# Side-chain swaps in a nanobody against a stress-response A/B barrel protein

The target was a stress-response A/B barrel domain-containing protein from Dikarya.

Target sequence: MAPVTRFAAFKYKPGTTNEQKRASLDGLIKLYEDNAHMVDVGPRGGANNSTEGFDKGFDVVFTVVFKSKAHRDEFVPDPAHLAYKESIMSIVEDVIVYDYEEGVFGY

Starting nanobody, numbered sequentially rather than by an antibody scheme: EVQLVESGGGLVQPGRSLTLSCAASGSRLSEGLSGWYRQAPGKQRELVAAIYGESIGYADSVKGRFTISRDNAKNSIYLQMNSLRPEDTALYYCARLALYFPLYDYWGQGTQVTVSS

Predicted starting complex, target first:
């Protein structure tokens, strides 16, 4: 079973407060704590501090390593995950999600 | 264009069963996240059940009573609702979710389930 890494980045809507951002972060941490059986590592992340002009306006990044593809697939329809998605829709303008196996490029 | 059409709702007595159906066109349900939500009058819409590949999630309030399934040949999902209770009364929606892109979620028009003596 090869681990699967999730990279996610959020772009906040204009006017999102620091309290809202903190609540979103706390919710994400709790989501993965409650689903720790699926996860090897994370969530690990931080606010963007890149200075090179290539961040595309995204504000924060999180990574998680799922134990396997099957565990990632179990997480996708999980009620807590879908509730978290609903909870951030009012403050997030855009999201990037990539899922990959370390070292697998296909070339 | 993605279209979702629900059917199978109705009026039933407590303890009885119903099966809801949702036929999709314009998107293959086997290749994504789909499921059932419900909304009771005066309440916010809530998840009932979701399916992604072989993985299924159920809201706590319906576990053990409701079963979601998918028929890939008919491009349809179903909700078998057993042991119905008055609190299951709601408008039930089929959804195709573009998980992290909420503006791209597709919803059916809903089918009413009323559980009453």
């Amino acid at each position: 079973m090869a681990p699967v890494t999730r990279f996610a980045a959020f772009k906040y809507k204009p006017g999102t407060t620091n309290e809202q951002k903190r609540a979103s972060l706390d919710g994400l941490i709790k989501l993965y704590e409650d689903n720790a059986h699926m996860v090897d590592v994370g969530p690990r992340g931080g606010a963007n501090n890149s200075t090179e002009g290539f961040d595309k306006g995204f504000d924060v990044v999180f990574t998680v390593v799922f134990k396997s593809k099957a565990h990632r697939d179990e997480f996708v329809p999980d009620p807590a995950h879908l509730a978290y998605k609903e909870s951030i829709m009012s403050i997030v303008e855009d999201v990037i999600v990539y899922d990959y196996e370390e070292g697998v490029f296909g070339y | 264009e993605v279209q979702l059409v629900e059917s199978g709702g109705g009026l039933v007595q407590p303890g009885r069963s119903l099966t809801l159906s949702c036929a999709a066109s314009g998107s293959r349900l086997s290749e994504g996240l789909s499921g059932w939500y419900r909304q009771a009058p005066g309440k916010q819409r809530e998840l009932v059940a979701a399916i992604y590949g072989e993985s299924i999630g159920y809201a706590d309030s319906v576990k053990g009573r409701f079963t979601i399934s998918r028929d890939n040949a008919k491009n349809s999902i179903y909700l078998q609702m057993n042991s119905l209770r008055p609190e299951d009364t709601a408008l039930y929606y089929c959804a195709r979710l573009a998980l992290y892109f909420p503006l791209y979620d597709y919803w059916g028009q809903g089918t009413q389930v009323t559980v009453s003596s």

All structures and effects on binding were computed, not measured.

(1) The first design made the swaps G57A and Y58M in CDR2 of the starting nanobody. Per the model, binding moved sharply downward. A57 settled against target P77 and P79, which glycine had only grazed, while position 58 stayed at the edge of P79. Binder S55, however, lost its packing against P77. The added methyl may have displaced the loop, but its effect could not be separated from removal of the tyrosine. The starting nanobody remained the working design.

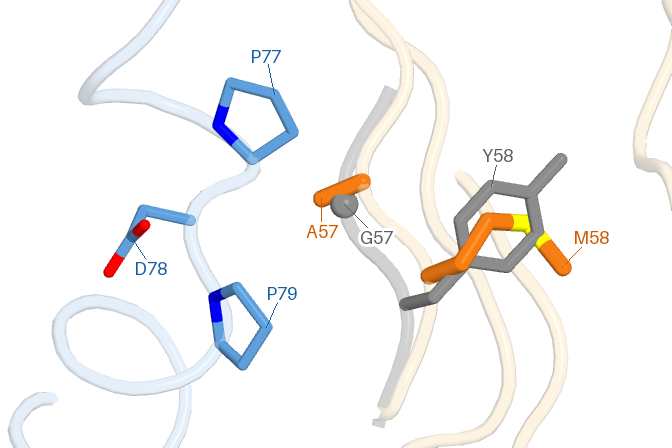
G57A and Y58M near target P77, D78 and P79, with old side chains in gray, new ones in orange and target residues in blue. Only one of the repeated predictions is pictured each time, with dashes for its possible hydrogen bonds; only those that persist from model to model count as bonds in the text.

(2) With S55R in CDR2 and Y100V in CDR3, predicted affinity was far lower than that of the working design. S55 had hydrogen-bonded to the backbone of target D73 and rested against P77. Y100 had bonded to target H81 and lain against V95 and V97. The variant could not be placed reliably on the target, so the loss of these interactions was only a plausible explanation.

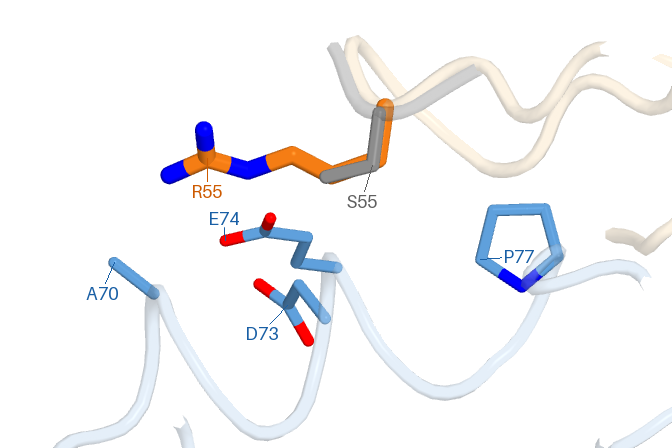
S55R near target A70, D73, E74 and P77.

(3) For the L97T and D105N variant, modelled binding persisted about unchanged. These CDR3 swaps removed the light contact of L97 with target L82 and K85, and the salt bridge from D105 to K85. Binder L33 and Y100 also lost some packing, while binder L103 came to rest on K85. Either the salt bridge contributed little or the new packing offset it. Neither swap was kept.

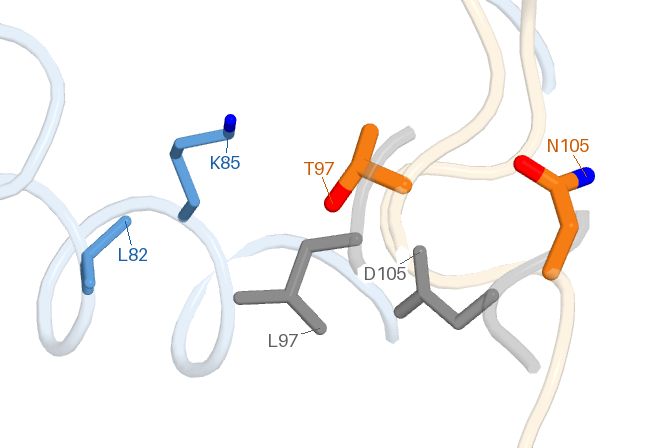
L97T and D105N beside target L82 and K85.

(4) After S55L and Y100M, computed binding fell far below that of the working design. Neither new side chain had a hydroxyl to reproduce the hydrogen bonds of S55 to target D73 and of Y100 to target H81. No dependable structure emerged to test that explanation, and since the same two positions had again changed together, neither could be singled out.

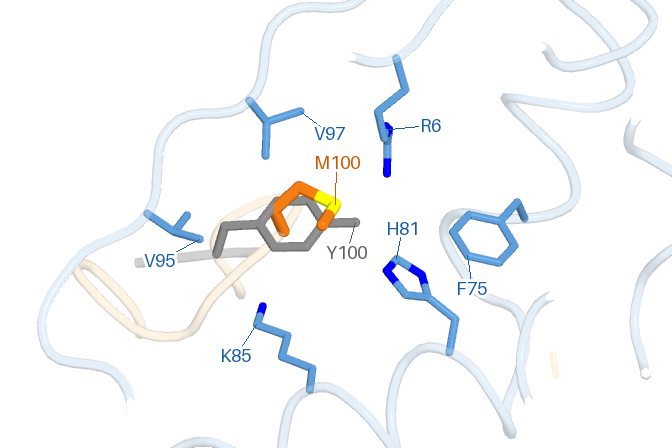
Y100M among target residues including H81, K85, V95 and V97.

(5) The variant carrying L97D and L99P had a higher predicted affinity than the working design. D97, like the leucine before it, only brushed target K85, and P99 gave up faint contacts with target V76, H81, L82 and K85. The salt bridge from binder D105 disappeared, as did the packing of binder Y100 on target V97. The contacts therefore did not explain the gain, although proline might have stiffened CDR3 and aspartate might have suited the nearby lysine. Both swaps entered the working design.

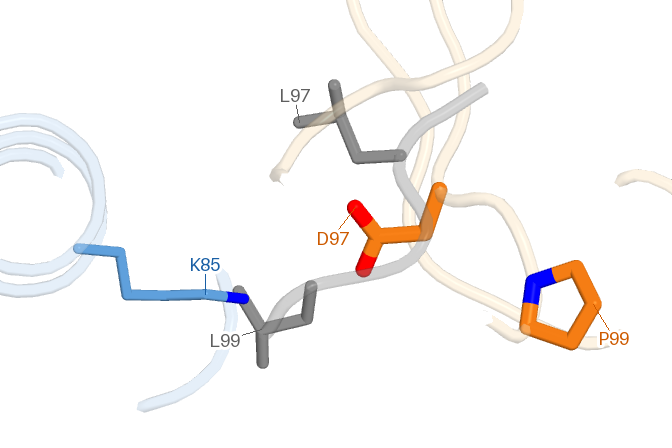
L97D and L99P near target K85, with the old binder laid onto the new pose.

(6) For the G57L and P102M variant, binding was predicted to deteriorate severely. G57 had lain just within reach of target P77 and P79, and P102 had packed against target M89. The model gave no trustworthy placement for the new design. Glycine and proline both strongly influence backbone shape, so either replacement could have distorted its loop.

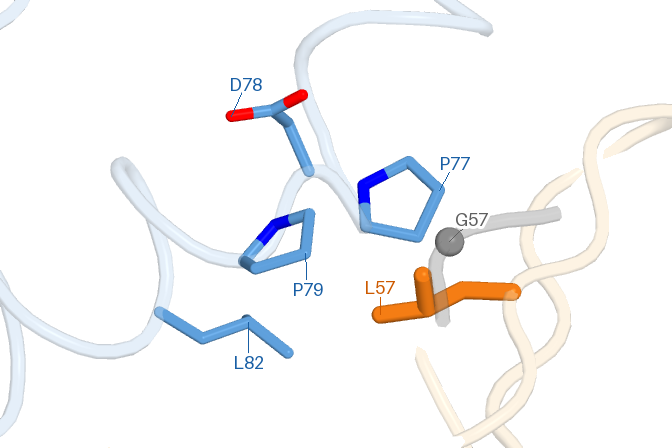
G57L beside target P77, D78, P79 and L82.

(7) Per the model, binding moved upward after A59V and F101R. Position 59 remained at the margin of target P79. F101 had covered target M89, V92 and V95, whereas R101 made no lasting contact. Binder L103 took over the packing on V92 and V95, and binder D105 regained its salt bridge to target K85. The benefit may thus have come from a rearranged CDR3, though neither swap was tested alone. Both were carried forward.

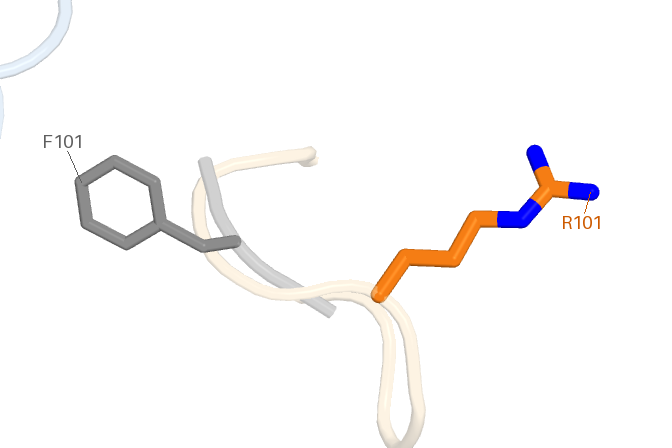
F101R, with the old binder laid onto the new pose and no target residue close enough to be drawn.

(8) With L33V in CDR1 and D97I in CDR3, affinity appeared much lower in the prediction. L33 had packed against target V76 and P77, but the shorter valine only skimmed V76 and L82. D97, which in the working design now formed a salt bridge with target K85, gave way to an uncharged residue that scarcely reached the lysine. Lost hydrophobic reach and lost charge pairing could each have contributed.

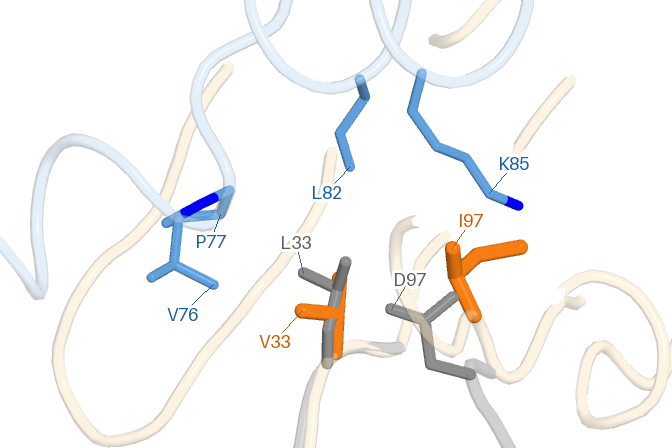
L33V and D97I with target V76, P77, L82 and K85.

(9) For the S55N and L103Y variant, computed binding deteriorated. N55 lay against target D73, E74 and P77 but lacked the serine's hydrogen bond to the D73 backbone. Y103 kept the leucine's contacts with target V92 and V95 and extended to K85, I88 and M89. Wider coverage apparently did not make up for the missing bond, or the larger, more polar ring was itself a poorer fit.

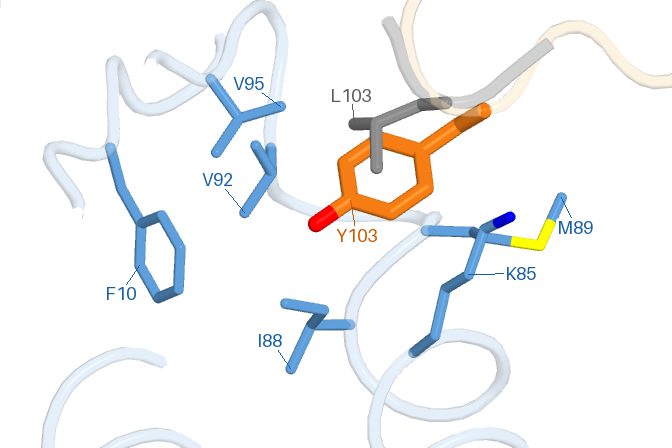
L103Y among target F10, K85, I88, M89, V92 and V95.

(10) After the single swap D105Y, predicted binding rose above that of the working design. The aspartate's salt bridge to target K85 was exchanged for packing along K85, E86 and M89 and a hydrogen bond to E86. Binder Y37, in the framework, also gained packing and a hydrogen bond with E86, and binder L103 reached target I88. Tyrosine seemed to suit this helix because its ring could lie on the nonpolar parts of long side chains while it still offered a polar partner. The swap was adopted.

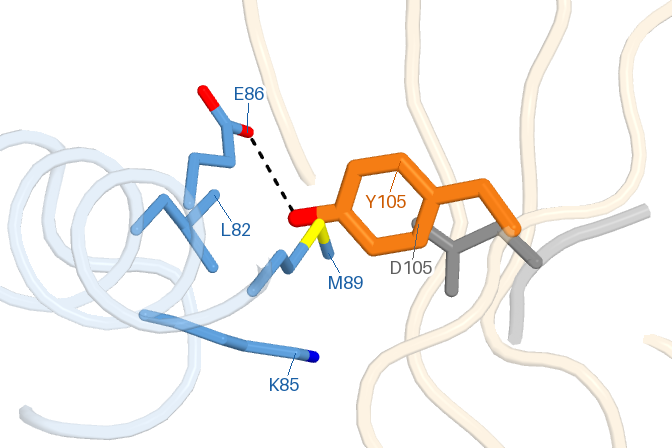
D105Y beside target L82, K85, E86 and M89.

(11) The I51Y and Y105N variant had a far lower modelled affinity than the new working design. Position 51 hardly touched target P77 with either side chain. N105 kept none of the tyrosine's contacts with target K85, E86 and M89, and binder Y37 let go of E86. This loss was a likely cause, but binder A50 also came off P77, so the bulky Y51 may have disturbed CDR2 as well.

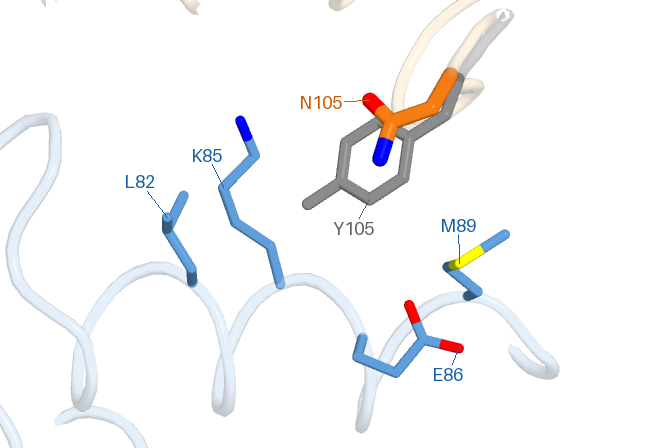
Y105N near target L82, K85, E86 and M89.

(12) With A50G and Y52E in CDR2, binding was expected to weaken greatly. Glycine lacked the methyl that had rested on target P77. Y52 had spanned target D73, V76 and P77, whereas E52 retained only V76, and binder Y105 lost its hydrogen bond to target E86. The pair probably suffered from uncovering the proline, and perhaps from bringing a negative charge toward the acidic D73.

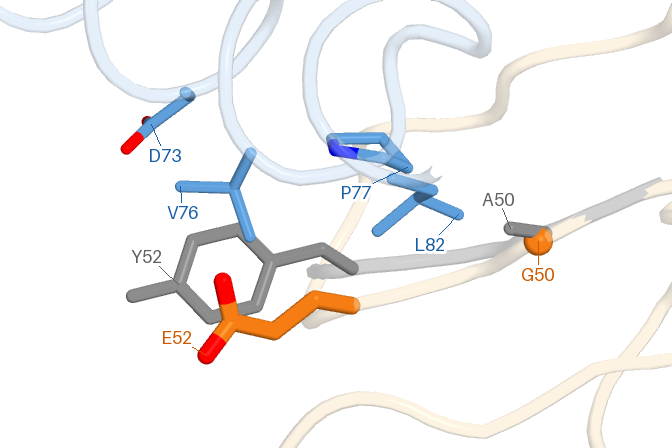
A50G and Y52E with target D73, V76, P77 and L82.

(13) Per the model, S55I alone moved binding downward. Isoleucine preserved the packing on target D73 and P77 but could not make the serine's hydrogen bond to the D73 backbone. Binder Y52 also lost contact with D73, and the polar links from binder D97 to target K85 and from binder Y105 to target E86 disappeared. This isolated swap suggested that the small hydroxyl side chain helped to seat the whole nanobody.

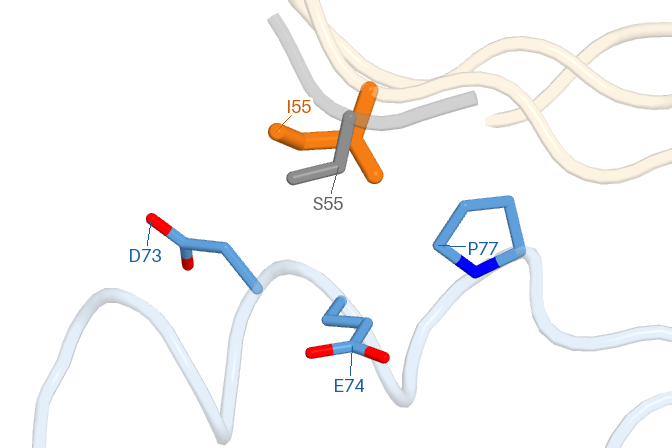
S55I beside target D73, E74 and P77.

(14) For V59W with L103V, computed affinity was much lower than that of the working design. W59 packed against target P79, which valine had merely grazed. V103, however, made only glancing contacts where leucine had covered target I88, M89, V92 and V95, and binder Y105 lost its bond to target E86. Valine was probably too short for this hydrophobic patch, although a penalty from the tryptophan could not be excluded.

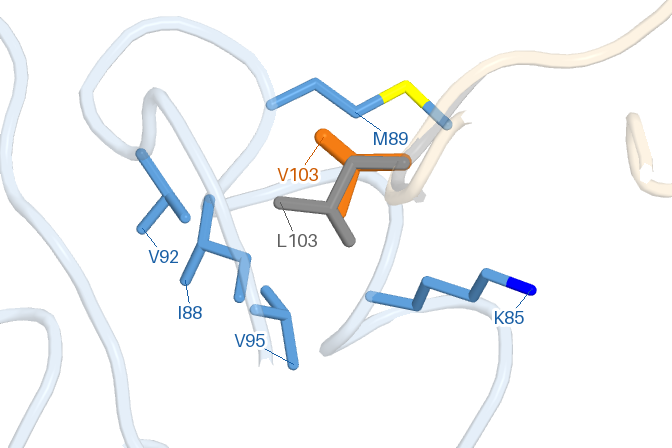
L103V among target K85, I88, M89, V92 and V95.

(15) In the A50L and Y105K design, predicted binding deteriorated steeply. L50 kept the contact with target P77 and added L82, where binder Y37 also gained packing and binder L33 lost it. K105 abandoned target K85, E86 and M89, and Y37 lost its hold on E86. Lysine thus formed no salt bridge with the glutamate, possibly because K85 repelled it. Crowding around L82 may have added to the cost.

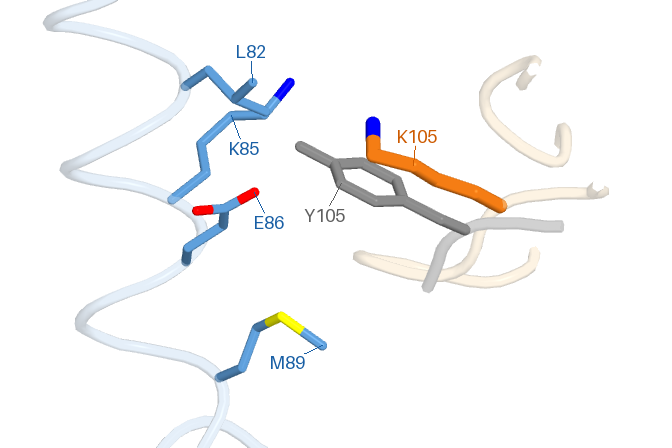
Y105K near target L82, K85, E86 and M89.

(16) After S55Y and Y105D, modelled binding declined. Y55 lay on target D73, E74 and P77 without the serine's hydrogen bond. The restored D105 gave up the tyrosine's contacts and only brushed target M89. Binder Y37 disengaged from target E86, and binder D97 lost its salt bridge to target K85. The result agreed with the earlier single swaps, which had favored serine at 55 and tyrosine at 105.

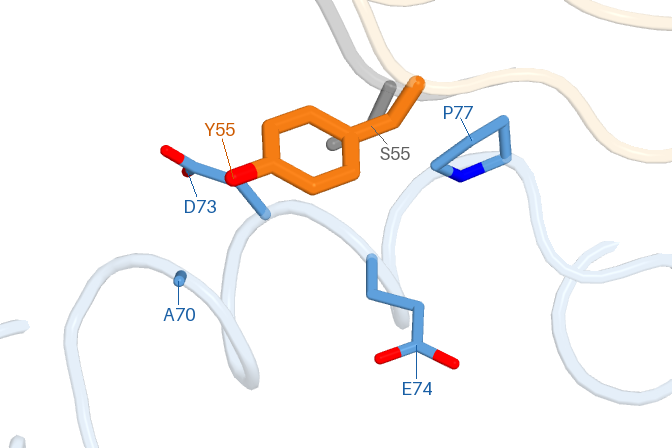
S55Y near target A70, D73, E74 and P77.

(17) With L103W alone, predicted affinity was lower than that of the working design. Tryptophan retained the leucine's contacts with target I88, M89, V92 and V95 and added K85. Yet binder D97 lost its salt bridge to that lysine, and binder Y37 lost both its packing and its hydrogen bond with target E86. The large ring seemed to be accommodated at the expense of these interactions, and the swap was not kept.

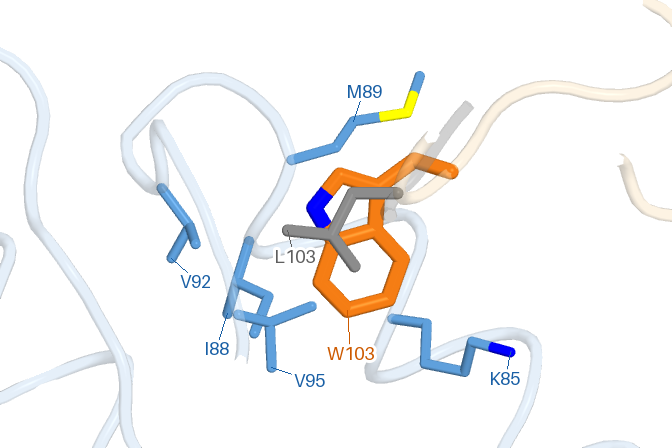
L103W among target K85, I88, M89, V92 and V95.

The best design overall was the tenth, which carried A59V, L97D, L99P, F101R and D105Y. It was predicted to bind far better than the starting nanobody, and its interface was modelled with confidence.

Final sequence: EVQLVESGGGLVQPGRSLTLSCAASGSRLSEGLSGWYRQAPGKQRELVAAIYGESIGYVDSVKGRFTISRDNAKNSIYLQMNSLRPEDTALYYCARDAPYRPLYYYWGQGTQVTVSS

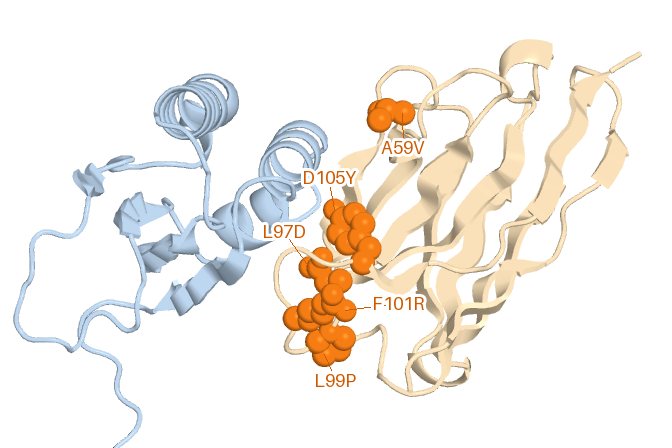
The whole final complex, with the target in pale blue, the binder in pale orange and the side chains that differ from the start as orange spheres.

The predictions favored a binder that covered two hydrophobic areas of the target and secured them with a few polar bonds. The first lay around target V76, P77, P79 and L82, and was covered by binder L33, L47, A50 and Y52: two leucines, a small methyl side chain and an aromatic ring. Support for these was indirect, since L47 was never varied and the others changed only in paired swaps. Beside them, position 55 did best as a serine bonded to the backbone of target D73, and every design with a larger residue there fared worse.

The second area, target I88, M89, V92 and V95, was best served by a medium-sized aliphatic residue, leucine, at binder position 103. Next to it, the predictions favored an aspartate at 97 paired with target K85, and a tyrosine at 105 that lay along the helix and shared target E86 with binder Y37. Binder V59, P99 and R101 arrived in favorable pairs but made little or no contact themselves.

The predictions argued against replacing S55, shrinking or enlarging L103, or putting a small polar or charged residue at 105. Paired swaps also cautioned against enlarging G57, resizing A50, shortening L33 or making position 52 acidic. Added contact was no sure route to better predicted binding, particularly when it cost an existing hydrogen bond.